The surface this nanobody covers runs from a pair of strands, across a loop of proline, leucines and acidic residues, to the end of a helix and the polar tail beyond it. It belongs to a HicA family toxin from a type II toxin-antitoxin system of Nostocaceae. All structures and outcomes here are computed predictions of binding, and none has been measured.

Target sequence: MPQKIRELKAILQKAGFNYRPAKGSHTFWTHPLILDEPVTIAGKDGDDAPKYLEKQIKKVLNRLEELQKQSSKNDEDEA

Starting nanobody: QVQLQESGGGLVQAGGSLRLSCAASGNIDNIGDVGWYRQAPGKEREFVAAITSGGRTYYADSVKGRFTISRDNAKNTVYLQMNSLKPEDTAVYYCASSVTPYWGQGTQVTVSS

The two are predicted to dock like this:
Amino acid sequence: MPQKIRELKAILQKAGFNYRPAKGSHTFWTHPLILDEPVTIAGKDGDDAPKYLEKQIKKVLNRLEELQKQSSKNDEDEA
Amino acid sequence: QVQLQESGGGLVQAGGSLRLSCAASGNIDNIGDVGWYRQAPGKEREFVAAITSGGRTYYADSVKGRFTISRDNAKNTVYLQMNSLKPEDTAVYYCASSVTPYWGQGTQVTVSS
């Protein structure tokens, strides 16, 4: 079943993405670990998300999970 | 409109050092969060290092202890100091920022054994 735009935004926020306004009613979503794959979301929160956006978000979330396993946050353990 | 430009790449022998720069221009007060990525021929792009606007740093395990990311907010520039370079570090290096979806052209780093 297609997800709503609001559900995808909630998933990104829960995963630690930040967002900012973009042109028009678009929002621009980034995470510090995957700045090379920003997600631009258009449409109203109640709209069904297009398939390409669902696939894009799934891909970036999978990549984020992999990076979090491989990359530790910078902390005192390195001192 | 914010634009990013990478520089500082080149040819270096294994064990050598290079410093890459990621500079932002356009109507912007700061470069935001910045990350470095690299792509070798025939491989997927991989994460190298990132620095947040607040100065928190992240490194891929493969570069930890050899690479240092830093920022100069007055110049809207982020640097990647690459020490103890290995042939497997050979790639095109790209920077990305939280303030723009656009990449630069990349800068080639070639490490010979």

Residues are numbered sequentially along each chain, not by an antibody scheme. At the start, the binder's framework residues Tyr37, Arg45, Phe47 and Trp103 gather around the target's Leu33 to Asp36 loop. CDR2 reaches target Pro32, Lys73 and Asn74, while CDR3 meets target Arg20, Phe28 and Thr30. Each step makes one or more substitutions in the parent, the best binder so far, and is compared with it.

What does Val99 to Glu do in CDR3? The design ranks about level with the parent, which stays. Valine rests against target Arg20, whereas glutamate hydrogen-bonds to it through the backbone, as does binder Ser98. The new negative charge forms no salt bridge with that arginine.

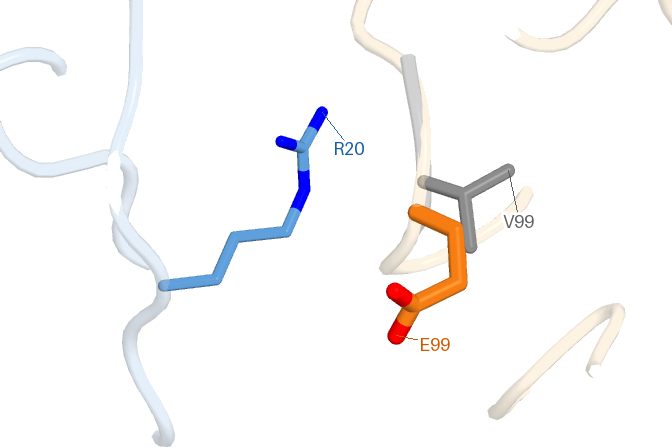
Val99 to Glu beside target Arg20, with the old side chain gray, the new one orange and target residues blue. Only one of the repeated predictions is pictured each time, with dashes for its possible hydrogen bonds; the description keeps to bonds found in a majority of the models.

How does Arg56 to Ile fare in CDR2? It ranks higher and becomes the parent. Arginine holds a positive charge near target Lys73, while isoleucine packs against that lysine, so relief of repulsion is a likely reason. Binder Tyr59 and Asp61 also gain backbone hydrogen bonds with target Ser72 and Gln70 respectively, and binder Lys64 bonds to Ser72.

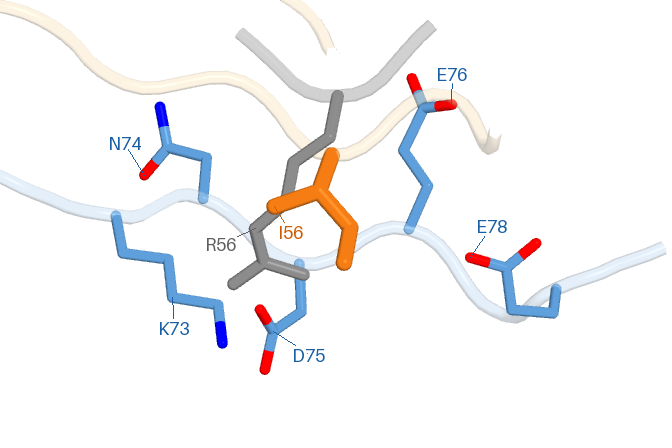
Arg56 to Ile near target Lys73, Asn74 and Asp75.

What follows from Thr57 to Val, Tyr58 to Gly and Tyr59 to Ser in CDR2, with Ala96 to Thr in CDR3? This variant ranks far lower and has no reliable predicted placement. In the parent, positions 57 and 59 pair with the target tail's backbone, Tyr58 lies against target Pro32, Leu33 and Lys73, and Ala96 meets target Leu35. Losing the aromatic rings may be costly, but no substitution can be singled out.

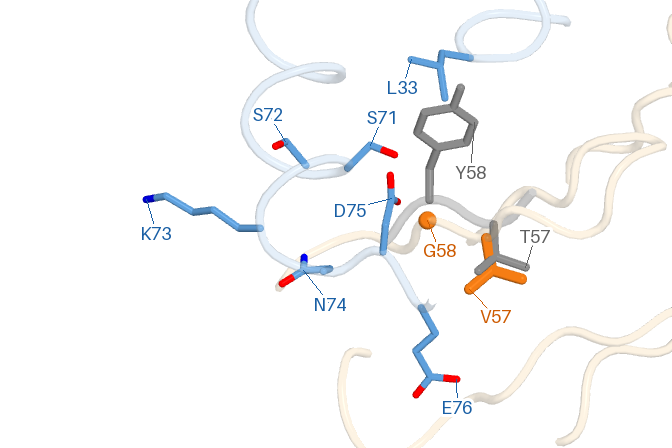
Thr57 to Val and Tyr58 to Gly, with target Leu33 and Ser71 through Glu76.

Do Thr57 to Tyr and Tyr59 to Trp change the ranking? Together they rank higher, and both are carried forward. The backbone pairing with target Asn74 and Ser72 survives. Tyr57 adds hydrogen bonding and packing at Asn74, and Trp59 spreads across target Ser72, Lys73 and Asn74, although binder Lys64 loses Ser72. Broad rings plausibly help by covering the paired tail.

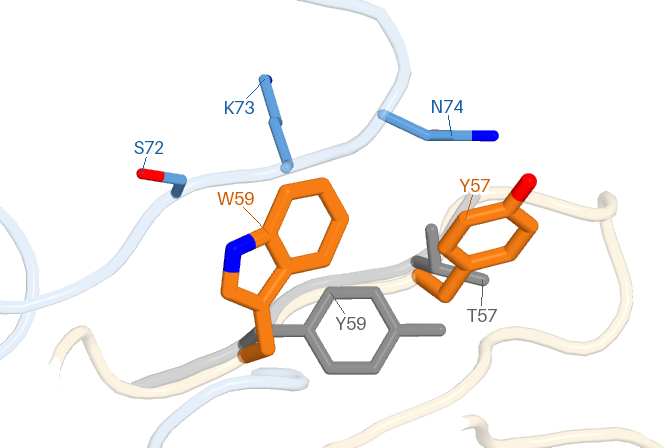
Tyr59 to Trp and Thr57 to Tyr along target Ser72, Lys73 and Asn74.

What about Asp33 to Phe in CDR1? The result ranks far below the parent. Aspartate has been seen against target Leu35, and phenylalanine extends that contact to target Asn18, Thr30, His31 and Pro32. However, binder Tyr37 loses its hydrogen bonds to the backbone of target Leu33 and Leu35, bonding to Pro32 instead, and leaves target Asp36. The ring seems to gain its surface by displacing the framework from its seat.

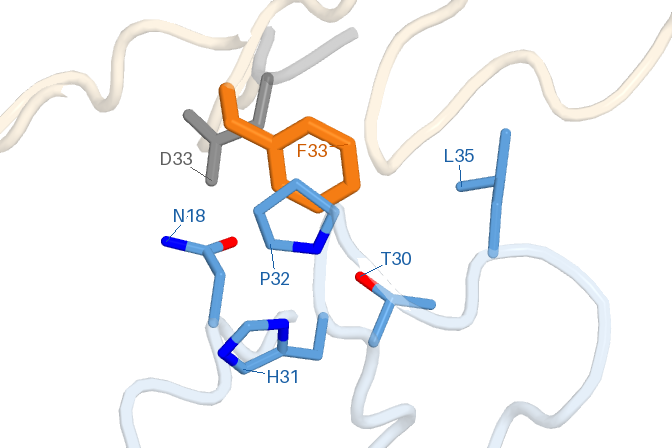
Asp33 to Phe among target Asn18, Thr30, His31, Pro32 and Leu35.

Does Ser98 to Asp matter in CDR3? The ranking is essentially unchanged, and the parent stays. Both residues touch target Thr30, but the aspartate variant lacks the backbone hydrogen bond to target Arg20, apparently at little cost.

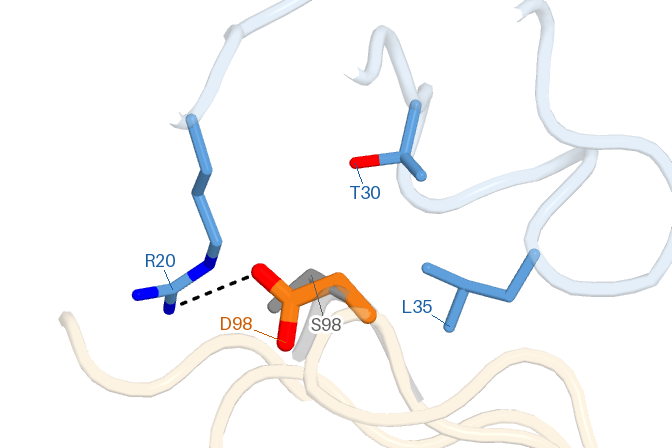
Ser98 to Asp near target Arg20, Thr30 and Leu35.

How does CDR2 take Thr52 to Ile, Ile56 to Arg, Tyr57 to His and Tyr58 to Met? The design ranks much lower, and no dependable complex is predicted. These positions normally meet target Pro32, Leu33, Lys73 and Asn74. Restoring a positive charge beside Lys73 and removing the tyrosines are both plausible causes, which this step cannot separate.

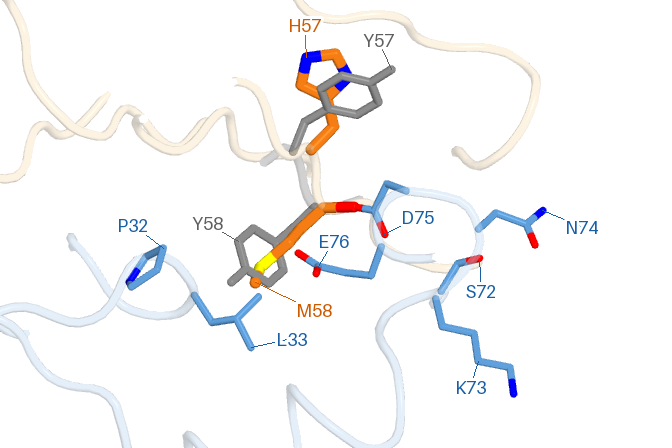
Tyr58 to Met and Tyr57 to His, with target Pro32, Leu33, Lys73 and Asn74.

What comes of Ile56 to Arg, Tyr57 to Arg, Tyr58 to Phe and Ala96 to Val? This combination also ranks far lower. Phe58 keeps the tyrosine's packing, and Val96 still meets target Leu35. Arg56, though, leaves target Lys73 and only grazes Asn74 and Asp75, while Arg57 retains just the backbone pairing with Asn74. The contacts cast suspicion on the arginines without proving them responsible.

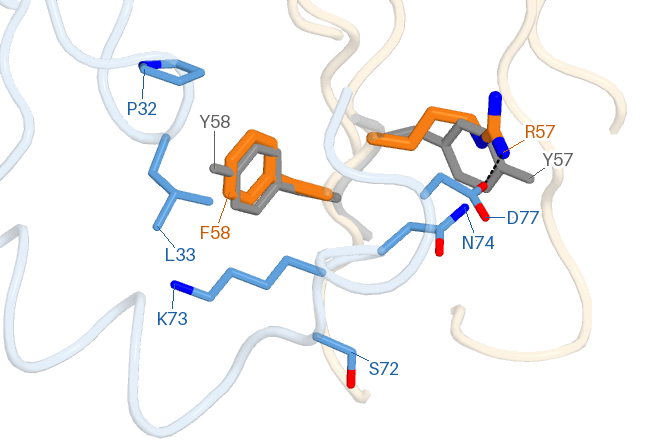
Tyr58 to Phe and Tyr57 to Arg near target Pro32, Leu33, Lys73 and Asn74.

Where does Ala96 to Lys land on its own? It ranks lower than the parent. Lysine keeps alanine's contact with target Leu35 and adds a hydrogen bond to its backbone, so the contacts do not explain the drop. One possibility is that a long, charged side chain is costly to confine against this leucine.

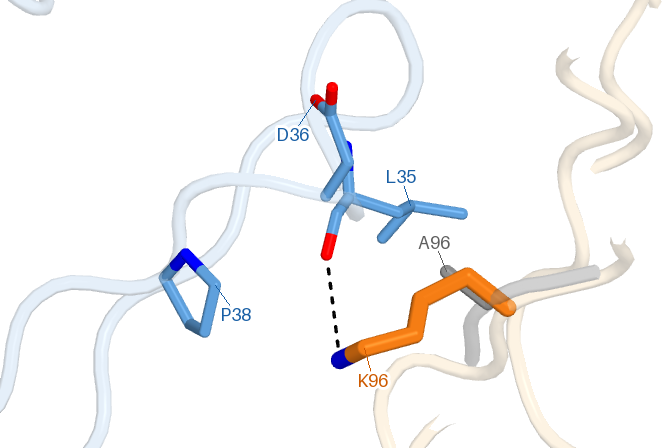
Ala96 to Lys beside target Leu35, Asp36 and Pro38.

What happens with Ala50 to Met and Trp59 to Tyr, both in CDR2? The pair ranks far lower, leaving the binder without a trustworthy position on the target. Ala50 only brushes target Pro32, and methionine may not fit there. Tyrosine may also cover the target tail less well than tryptophan, although earlier parents tolerate it.

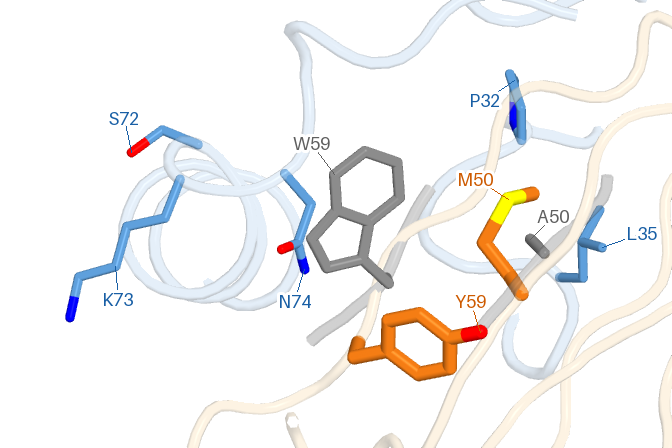
Trp59 to Tyr and Ala50 to Met, with target Pro32, Leu35 and Ser72 through Asn74.

How do Ile56 to Ser and Val99 to Glu compare with the parent? They rank about the same and are not kept. Serine hardly reaches target Lys73, Glu99 preserves valine's backbone bond to target Arg20, and binder Ser98 slips off target Thr30. This suggests that isoleucine's packing matters less than the absence of arginine.

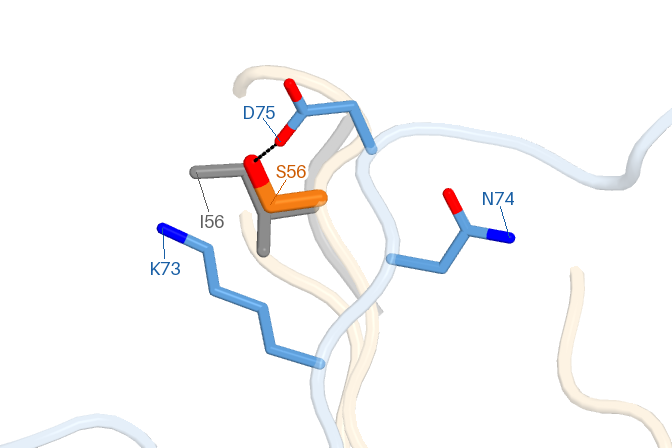
Ile56 to Ser near target Lys73, Asn74 and Asp75.

What is the effect of Gly54 to Tyr in CDR2, with Ser98 to Asp, Val99 to Arg and Thr100 to Arg in CDR3? The design ranks higher, and all four pass into the new parent. Tyr54 lightly touches target Asn18 and Pro32, where glycine has no steady contact. Asp98 keeps serine's contacts, and Arg99 packs against target Arg20 despite their like charges. Arg100 finds no steady partner, while binder Asp61 gains a bond to target Ser72. These modest changes do not clearly explain the gain, and no one substitution earns the credit.

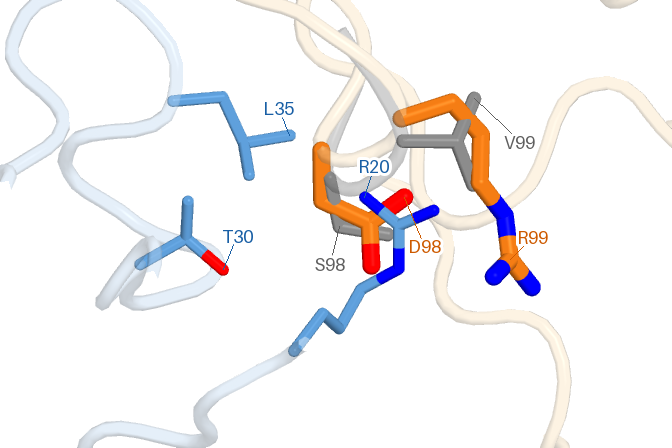
Ser98 to Asp and Val99 to Arg near target Arg20, Thr30 and Leu35.

How do Tyr57 to Ser, Trp59 to Gln, Ala96 to Glu and Asp98 to Phe turn out? They rank far lower, with no convincing bound arrangement. The rings covering the target tail are gone, a charge replaces the alanine beside target Leu35, and a bulky group replaces the aspartate at target Arg20 and Thr30. Any of these could contribute.

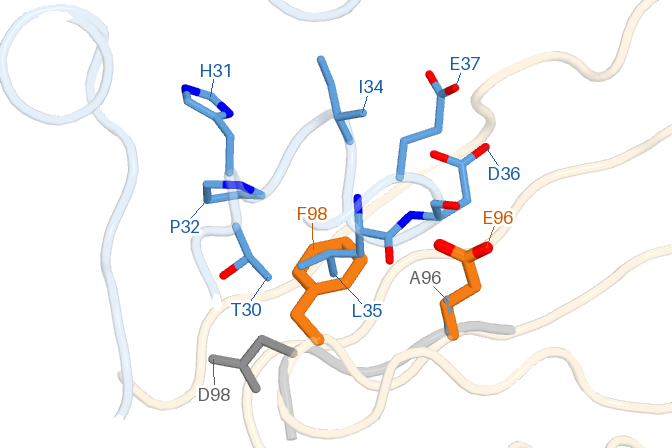
Asp98 to Phe and Ala96 to Glu, with the variant laid onto the parent's pose near target Thr30, Leu35 and Asp36.

What does Pro101 to Tyr bring to CDR3? It ranks higher and is carried forward. Proline touches target Pro38, yet tyrosine makes no steady target contact. Instead, neighboring binder Arg100 now packs against target Phe28, while binder Asp61 loses its bond to Ser72. The benefit may be indirect, with the removal of a rigid proline letting the loop settle differently.

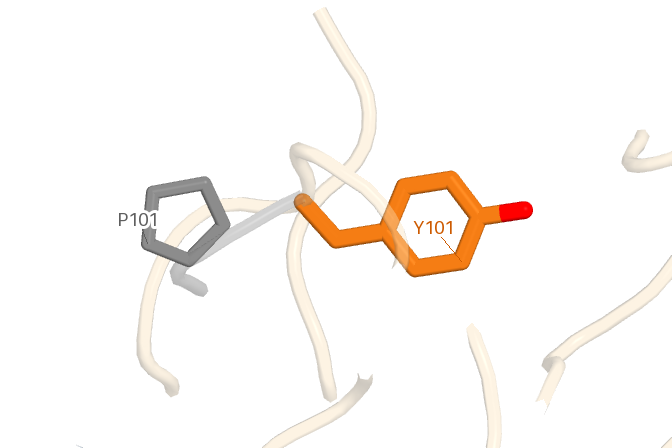
Pro101 to Tyr, with the old binder laid onto the new pose and no target residue close enough to draw.

And Ser97 to Tyr, in the same loop? This one ranks far lower. Serine skims target Leu35, while tyrosine has no lasting partner. Binder Arg99 and Arg100 lose their packing against target Arg20 and Phe28, though binder Asp33 and Asp61 pick up contacts. The large ring probably disturbs the shape of CDR3.

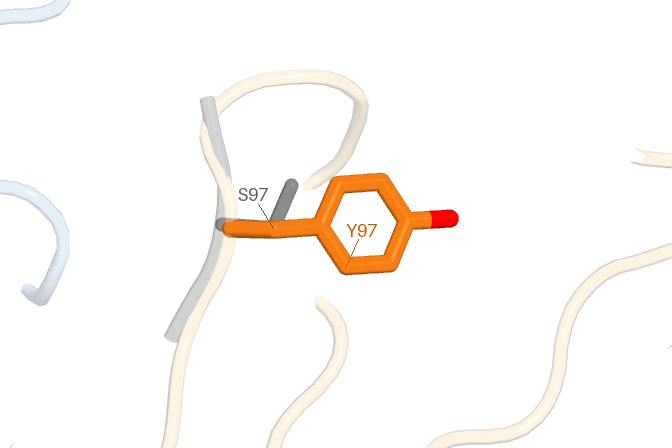
Ser97 to Tyr, with no target residue close enough to draw.

Does Ile56 to Asn make a difference? It ranks on a par with the parent, so isoleucine stays. Asparagine also lies against target Lys73. Binder Gly55 loses a backbone bond to target Asn74, and Asp61 gains a bond to target Ser72. Position 56 thus appears to accept polar as well as hydrophobic uncharged residues.

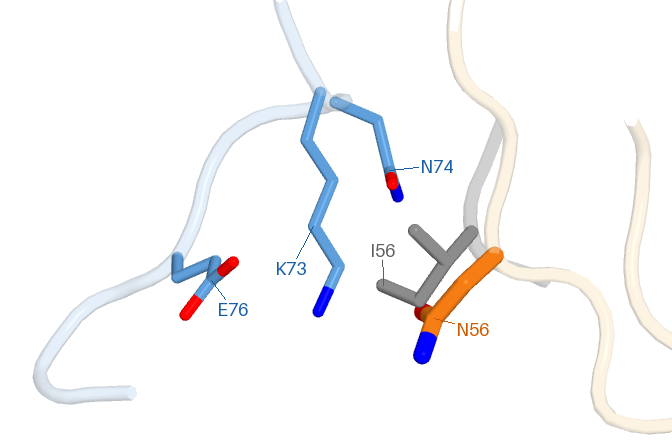
Ile56 to Asn beside target Lys73, Asn74 and Glu76.

What results from Ile56 to Arg, Tyr57 to Thr, Trp59 to Tyr and Arg100 to Ser? The variant ranks far below the parent. Arg56 forms a salt bridge with target Asp75, but positions 57 and 59 lose their backbone pairing with the tail, and binder Tyr58 loses target Pro32 and Lys73. Ser100 scarcely reaches target Phe28, which binder Tyr101 now meets. The salt bridge and other new contacts seem a poor exchange for the paired tail.

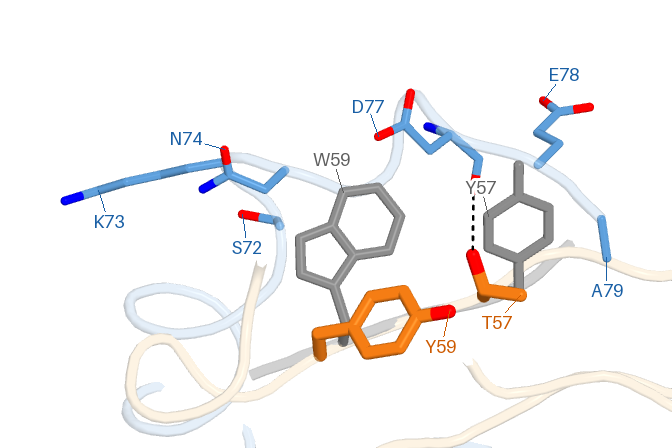
Trp59 to Tyr and Tyr57 to Thr, with target Ser72, Lys73 and Asn74.

How does Asp98 to Asn rank? It is about even with the parent, which is retained. Aspartate in this parent forms a salt bridge with target Arg20, and asparagine gives that up while still touching target Thr30. The charge pair therefore appears to add little.

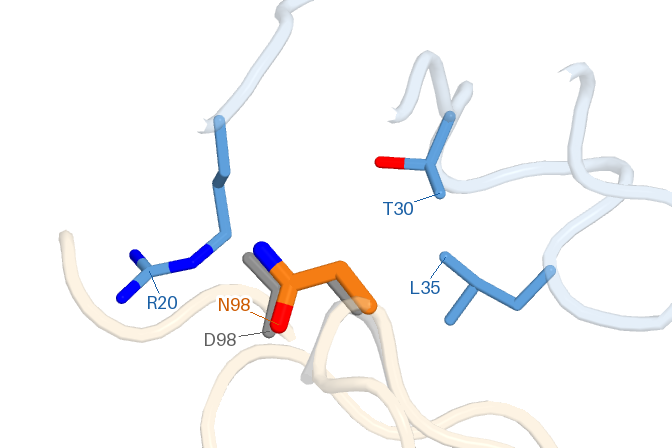
Asp98 to Asn near target Arg20, Thr30 and Leu35.

What do Val34 to Ile in CDR1 and Tyr57 to Trp in CDR2 change? The ranking holds steady, and neither is kept. Ile34, like valine, only skirts target Leu35. Trp57 reproduces tyrosine's hydrogen bonds and packing at target Asn74, so either ring seems to serve.

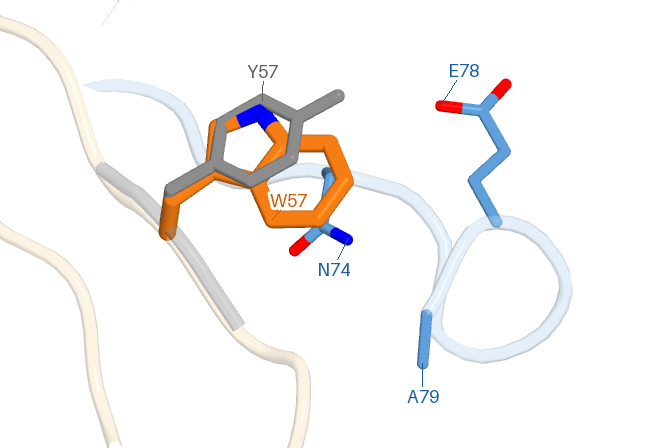
Tyr57 to Trp near target Asn74, Glu78 and Ala79.

The best design overall is the parent formed by Pro101 to Tyr, which ranks far higher than the start and has a confidently predicted interface. It carries Tyr54, Ile56, Tyr57 and Trp59 in CDR2, and Asp98, Arg99, Arg100 and Tyr101 in CDR3.

Final nanobody: QVQLQESGGGLVQAGGSLRLSCAASGNIDNIGDVGWYRQAPGKEREFVAAITSYGIYYWADSVKGRFTISRDNAKNTVYLQMNSLKPEDTAVYYCASDRRYYWGQGTQVTVSS

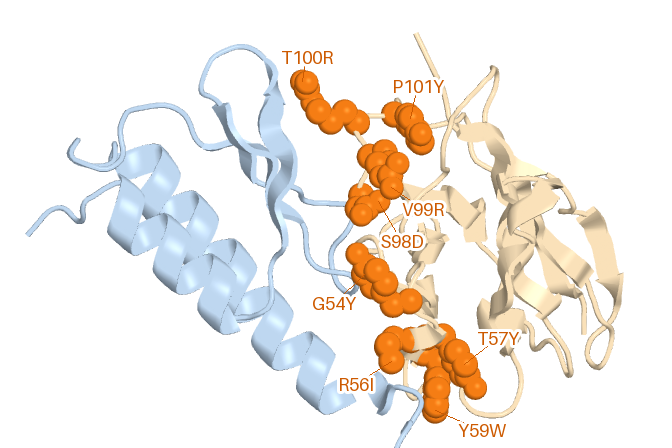
The whole final complex, with the target pale blue, the binder pale orange and side chains that differ from the start as orange spheres.

The predictions favor a binder that holds both the target's Pro32 to Asp36 loop and its tail. At the loop, binder Tyr37 hydrogen-bonds to the backbone, Arg45 pairs with target Asp36, and Phe47, Tyr58 and Trp103 supply aromatic packing. These framework residues are never substituted here, so their roles rest on modelled contacts. Along the tail, the favored pattern is backbone pairing through binder positions 57, 59 and 61, with tyrosine or tryptophan at 57, tryptophan at 59 and an uncharged residue at 56.

In CDR3, the predictions favor keeping small residues at 96 and 97 and tyrosine over proline at 101. Positions 98 and 99 tolerate several side chains, and a salt bridge to target Arg20 appears optional. They disfavor arginine at 56, lysine at 96, bulky rings at binder positions 33 and 97, and combinations that strip the aromatic residues from CDR2. Extra contacts are no assurance of stronger predicted binding, especially when they displace the backbone hydrogen bonds at the loop or the tail.